# Fitting a nanobody to the strands of a cupin protein

A β-strand poses a double chemical problem. Its backbone offers hydrogen bonds only to a partner in the right alignment, while its side chains form a relief that the partner must also fit. Here the target is a cupin domain-containing protein, possibly one domain of it, and the binder is a 126-residue nanobody (VHH).

Target sequence: MSAGIYVLPPGATDNQSPHKEDEIYYVVRGKSKMRLGREERSISQGDVIFVEKNLEHRFFDIAEELVLLVVFAPAESG

Starting design: DVQLVESGGGLVQAGGSLRLSCAASGFTFSNYVMYWGRQAPGKGREWVSGISPSGSVTAYASSVKGRFTISRDNAKNTLYLQMNNLKPEDTALYYCVKNEDPYRLWLNDTSWFDYWGQGTQVTVSS

Computed backbone of the complex, before any changes:
């Protein structure tokens, strides 16, 4: 397993590609929208989001600094 | 070219304090997550601390939390590590680290350390 903190300032472009690992995001603080495959939803502090491996996702419409704990299982390979 | 130049190391007695500095150039310092790492003689590299681009988020290895404080001055392109209550096990070469990913602060993991300074030696006597 690997872990990190993803910190996106207002107006940031999230350029991540789909990962080969399952992911959990926890929203430490901030607000944005999130695309999960073809779905869009709003996210805010306290939300837990599971992202299946190989599912395209990105954060967008970042209104205030977005701070996310991210955990990959197994360890993120790039 | 990315350059990271550490300073502020030295010999100090256990319980003492040091402040390390890292002068950064060759990139837009304020856009990047930055780290301190260390390497004790005969050991592998150890993740010590990381800080978000604005300084709003900091993270520490459990062995240094409460004793070390990472900070940055984006106007001076300088990263800092305030080390208090130093212990002999803190003896190491300390280096400043930059990752290619500007926004992701990896925790307790040196696999993503893309650029390293030359290091500054910290020696803590008992």

All structures and binding effects are computed, not measured. Numbering runs sequentially along each chain and follows no antibody scheme.

At the start, the binder's CDR3 loop pairs its backbone with the target strand running from Ala3 to Val7, while CDR2 reaches target Ile5, Val7, Arg29, Glu65 and Val67. Each variant is compared with the parent sequence, the best design up to that point. Edits are always in the binder.

## S52Y and L107F

Problem: Ser52 in CDR2 rests on target Val7. Leu107 in CDR3 lies against target Ala3, Gly4 and Ile5, with a backbone hydrogen bond to Ala3. True or false: the S52Y/L107F variant is predicted to outperform the parent sequence.

Solution: False, it is predicted to underperform. No reliable bound structure emerges. Either aromatic ring might crowd the strand, but their effects cannot be separated.

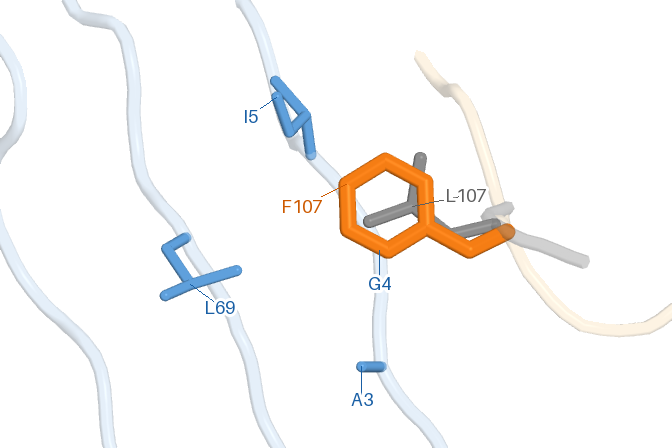
Close-up of L107F with target Ala3, Gly4, Ile5 and Leu69, showing the old side chain in gray, the new one in orange and target residues in blue. Throughout, dashed lines are the polar contacts of just the one model drawn; some don't hold up in repeat predictions, and the text doesn't count them.

## W106V

Problem: Trp106 in CDR3 contacts target Ala3, Phe72 and Glu76. Is predicted binding enhanced by W106V?

Solution: No, it is essentially unaltered, and the parent stays. Val106 only grazes target Ala3, but binder Arg104 gains a salt bridge to target Glu76, and binder Trp112 reaches target Ser77 and Gly78. These gains may offset the missing ring.

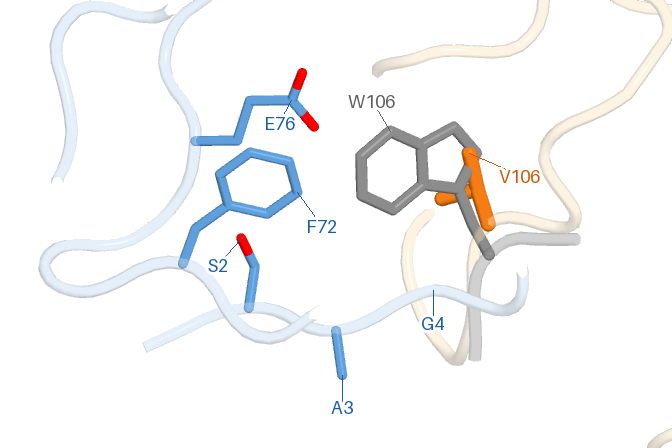
Close-up of W106V with target Ala3, Phe72 and Glu76.

## S52R

Problem: S52R replaces the small serine beside target Val7 with a long, charged residue. Should it be avoided?

Solution: Yes, predicted binding drops, and the complex cannot be modelled with confidence. The space beside Val7 probably suits a small side chain, which would also fit the result with tyrosine.

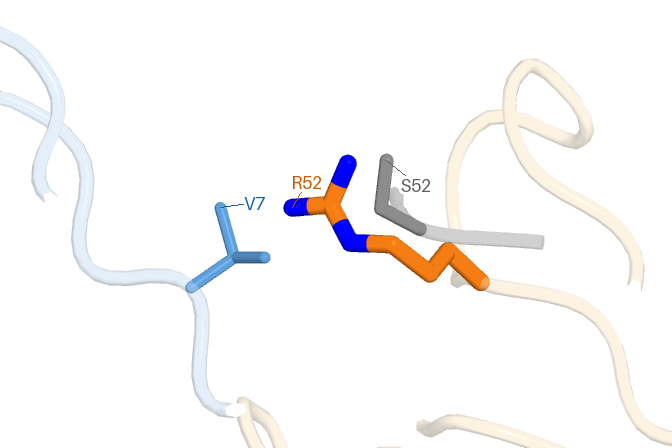
Close-up of S52R with target Val7.

## R104V and L105F

Problem: In CDR3, Arg104 leans on target Tyr6, and Leu105 shares a backbone hydrogen bond with target Ile5. True or false: the R104V/L105F variant is expected to bind better than the parent sequence.

Solution: False, it is expected to bind less well. The model finds no dependable placement. Valine may be too short to cover Tyr6, or phenylalanine may disturb the backbone pairing.

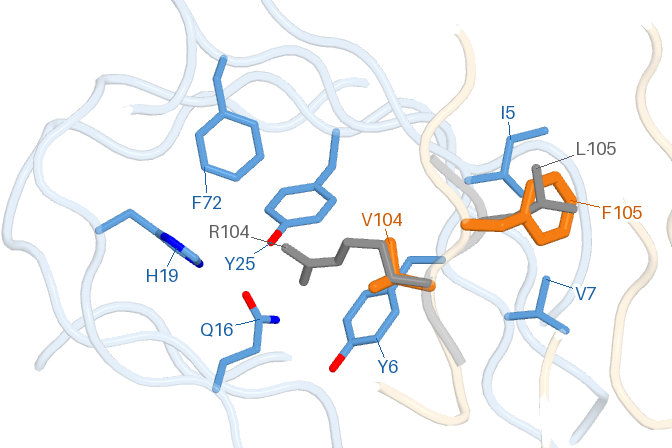
Close-up of R104V and L105F with target Ile5, Tyr6, Val7 and Phe72.

## S56W

Problem: Ser56 in CDR2 hydrogen-bonds to target Glu65 and makes a backbone hydrogen bond with target Arg29. Does S56W enhance predicted binding?

Solution: No, it diminishes it, leaving the binding mode uncertain. Tryptophan likely cannot replace the small hydroxyl as a partner for Glu65.

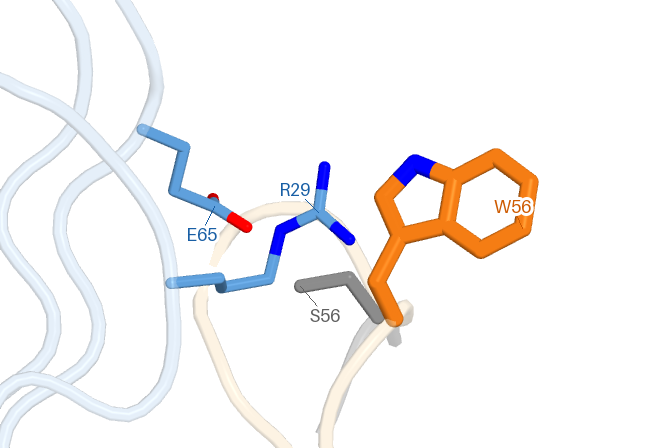
Close-up of S56W with target Arg29 and Glu65.

## W106V and L107K

Problem: Trp106 touches target Ala3, Phe72 and Glu76, while Leu107 covers target Ala3, Gly4 and Ile5. Should the W106V/L107K pair be avoided?

Solution: Yes, computed binding falls, with no trustworthy complex. Since W106V alone is neutral, suspicion falls on Lys107, whose charge would meet a nonpolar patch.

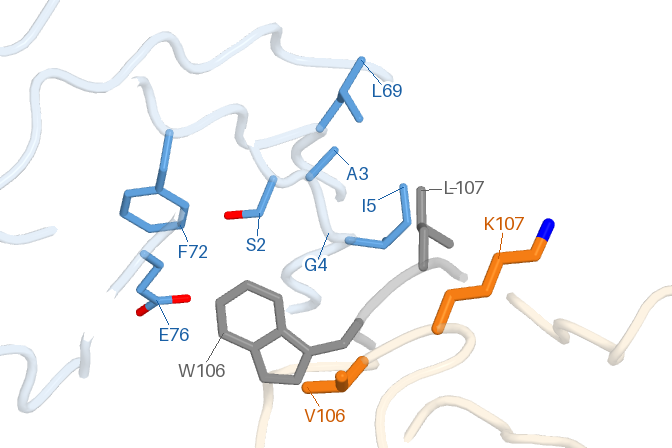
Close-up of W106V and L107K with target Ala3, Gly4, Ile5 and Phe72.

## R104L

Problem: Arg104 lies against the ring of target Tyr6. True or false: the R104L variant is predicted to outperform the parent sequence.

Solution: True, it is predicted to bind better, and it becomes the parent. Leu104 keeps the Tyr6 contact and adds target Gly4. Because glycine has no side chain, it plausibly leaves a hollow that leucine can fill without burying a charge.

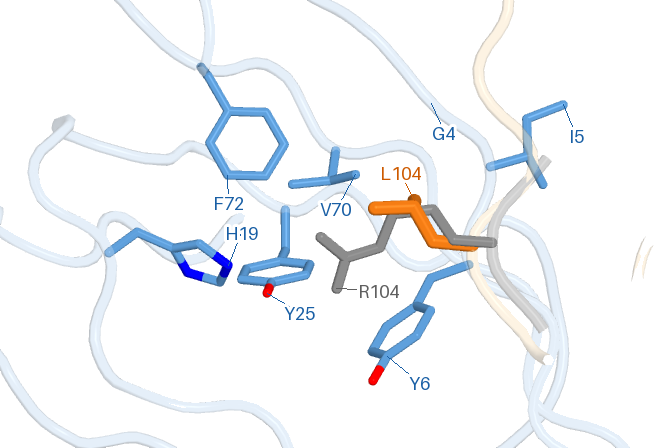
Close-up of R104L with target Gly4, Tyr6 and Phe72.

## V57F

Problem: Val57 in CDR2 nestles against target Ile5, Val7 and Val67. Is modelled binding enhanced by V57F?

Solution: No, it is diminished. Phe57 keeps Ile5 and Val67 but loses Val7, against which binder Tyr103 now packs. The patch is hydrophobic, yet its shape seems to suit a compact branched residue better than a flat ring.

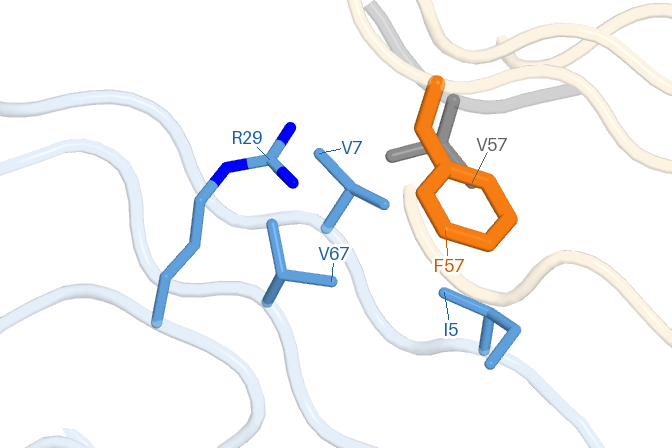
Close-up of V57F with target Ile5, Val7 and Val67.

## S56F

Problem: In the current parent, Ser56 hydrogen-bonds to target Glu65. Should S56F be avoided?

Solution: Yes, predicted binding drops. Phe56 settles against target Arg29, but the bond to Glu65 is gone. Together with the tryptophan result, this suggests that aromatic bulk is a poor trade for the hydroxyl.

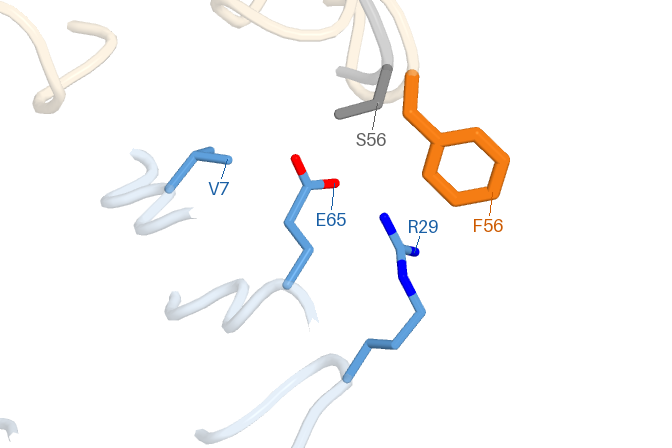
Close-up of S56F with target Arg29 and Glu65.

## D101Y and L105W

Problem: Asp101 in CDR3 only brushes target Tyr6. Leu105 contacts target Ile5 and pairs with its backbone. True or false: the D101Y/L105W variant is expected to outperform the parent sequence.

Solution: False, it is expected to do far worse, and no convincing complex forms in the model. A large ring at position 105 may push the paired backbones apart, although Tyr101 could also be responsible.

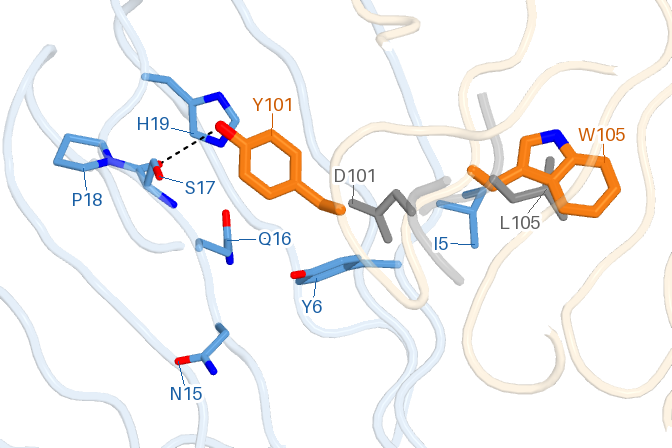
Close-up of D101Y and L105W with target Ile5, Tyr6, Gln16 and His19.

## V33I and W112G

Problem: Val33 in CDR1 has no lasting target contact, while Trp112 in CDR3 lies on target Glu76, Ser77 and Gly78. Is predicted binding enhanced by V33I/W112G?

Solution: No, it is essentially unaltered, so neither edit is kept. Neither new residue holds a contact with the target. Packing on the target's polar chain end appears to be worth little, unless Ile33 compensates indirectly.

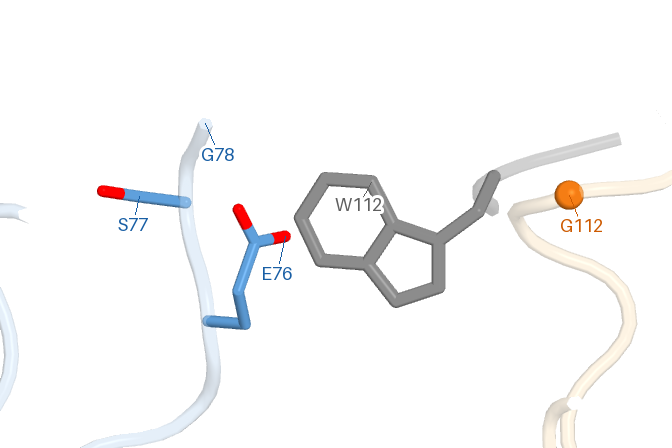
Close-up of W112G with target Glu76, Ser77 and Gly78.

## P53Q

Problem: Pro53 in CDR2 makes no persistent contact with the target. Should P53Q be avoided?

Solution: No, it boosts predicted binding and joins R104L in the parent. Gln53 hydrogen-bonds to the backbone of target Val7 and packs against Val7 and Pro9. Binder Tyr103 also gains a hydrogen bond to the backbone of target Thr13. Glutamine's reach and amide group probably let it satisfy a backbone group that proline cannot.

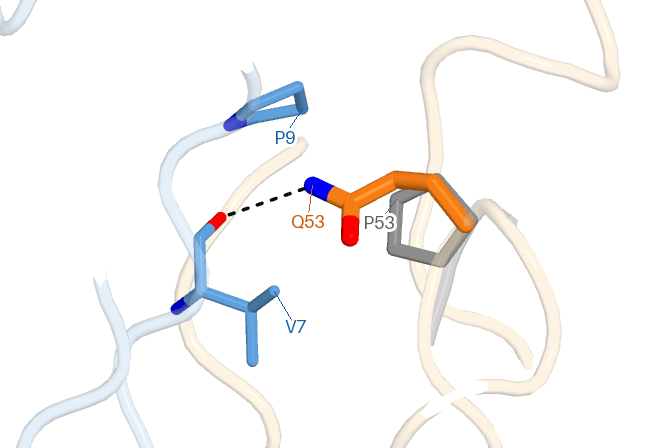
Close-up of P53Q with target Val7 and Pro9.

## S111R and F113M

Problem: Neither Ser111 nor Phe113, both in CDR3, stays in touch with the target. True or false: the S111R/F113M variant is predicted to outperform the parent sequence.

Solution: True, it is predicted to bind better, and both edits are carried forward. Arg111 reaches out to hydrogen-bond with target Ser2, and binder Ser56 gains a hydrogen bond to target Arg29. Met113 makes no steady contact but might influence the loop's shape. Neither edit can be credited alone.

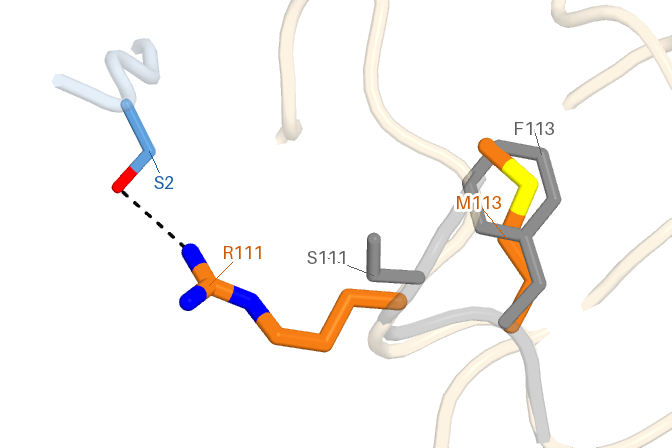
Close-up of S111R and F113M with target Ser2.

## D109T

Problem: Asp109 in CDR3 just skims target Ser2. Does D109T enhance computed binding?

Solution: No, it leaves it about the same, and the parent stays. Thr109 has no stable target contact, and binder Arg111 loses its hydrogen bond to Ser2. The tie suggests that this bond contributes little by itself.

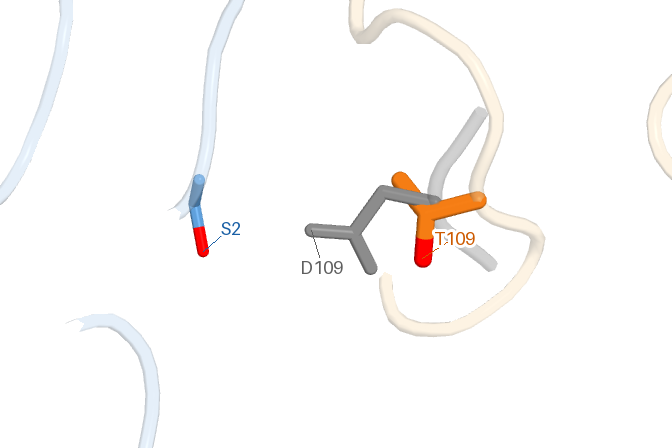
Close-up of D109T with target Ser2.

## S52K and L105Y

Problem: Ser52 sits against target Val7, and Leu105 engages target Ile5 through packing and backbone pairing. Should S52K/L105Y be avoided?

Solution: Yes, predicted binding drops sharply, with no credible bound arrangement. Both edits echo earlier losses, a large residue at position 52 and a ring at 105. Crowding is plausible at either, but the blame cannot be divided.

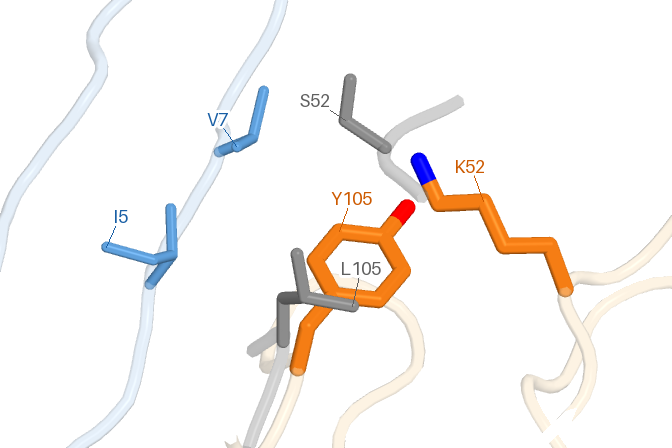
Close-up of S52K and L105Y with target Ile5 and Val7.

## D114K

Problem: Asp114 in CDR3 has no regular contact with the target. True or false: the charge-reversing D114K variant is expected to outperform the parent sequence.

Solution: False, the two are expected to tie, and the edit is not kept. Lys114 also stays clear of the target, which is probably why its charge matters little.

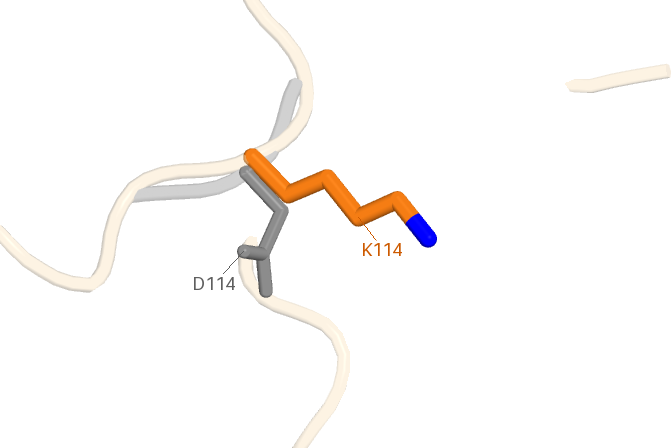
Close-up of D114K, with no target residue near enough to be drawn.

## The resulting design

The best design carries P53Q, R104L, S111R and F113M. It is predicted to bind far better than the starting design, with moderate confidence in the modelled interface.

Final sequence: DVQLVESGGGLVQAGGSLRLSCAASGFTFSNYVMYWGRQAPGKGREWVSGISQSGSVTAYASSVKGRFTISRDNAKNTLYLQMNNLKPEDTALYYCVKNEDPYLLWLNDTRWMDYWGQGTQVTVSS

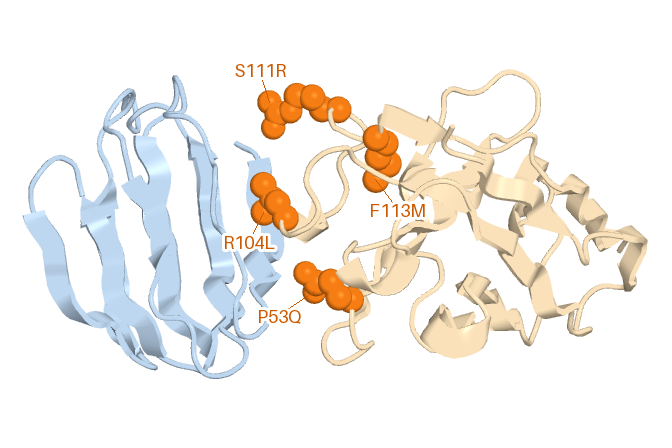
The whole final complex, with the target in pale blue, the binder in pale orange and the side chains that differ from the start as orange spheres.

## What this target wants

The predictions favor a binder that preserves the backbone pairing of its Tyr103, Leu105 and Leu107 with target Val7, Ile5 and Ala3. Tyr103 also spreads over target Tyr6, Leu8, Pro9, Ala12 and Thr13, though it is never edited. Leucine is favored over arginine at 104, where it meets target Gly4, Tyr6 and Phe72 in the final model. Leucine also looks safest at 105 and 107: every variant with a ring at either, or lysine at 107, does worse, although each carries a second edit.

In CDR2, the predictions favor a small residue at 52, a glutamine at 53 that reaches the backbone of target Val7, a small hydrogen-bonding serine at 56 beside target Arg29 and Glu65, and a compact valine at 57. They argue against long charged residues at 52 and aromatic bulk at 56 or 57.

The periphery is more forgiving. Arg111 and Met113 are favored as a pair, while the edits tried at 33, 109, 112 and 114, and W106V alone, leave predicted binding about the same. Across the core, matching the target's shape appears to matter more than adding hydrophobic bulk.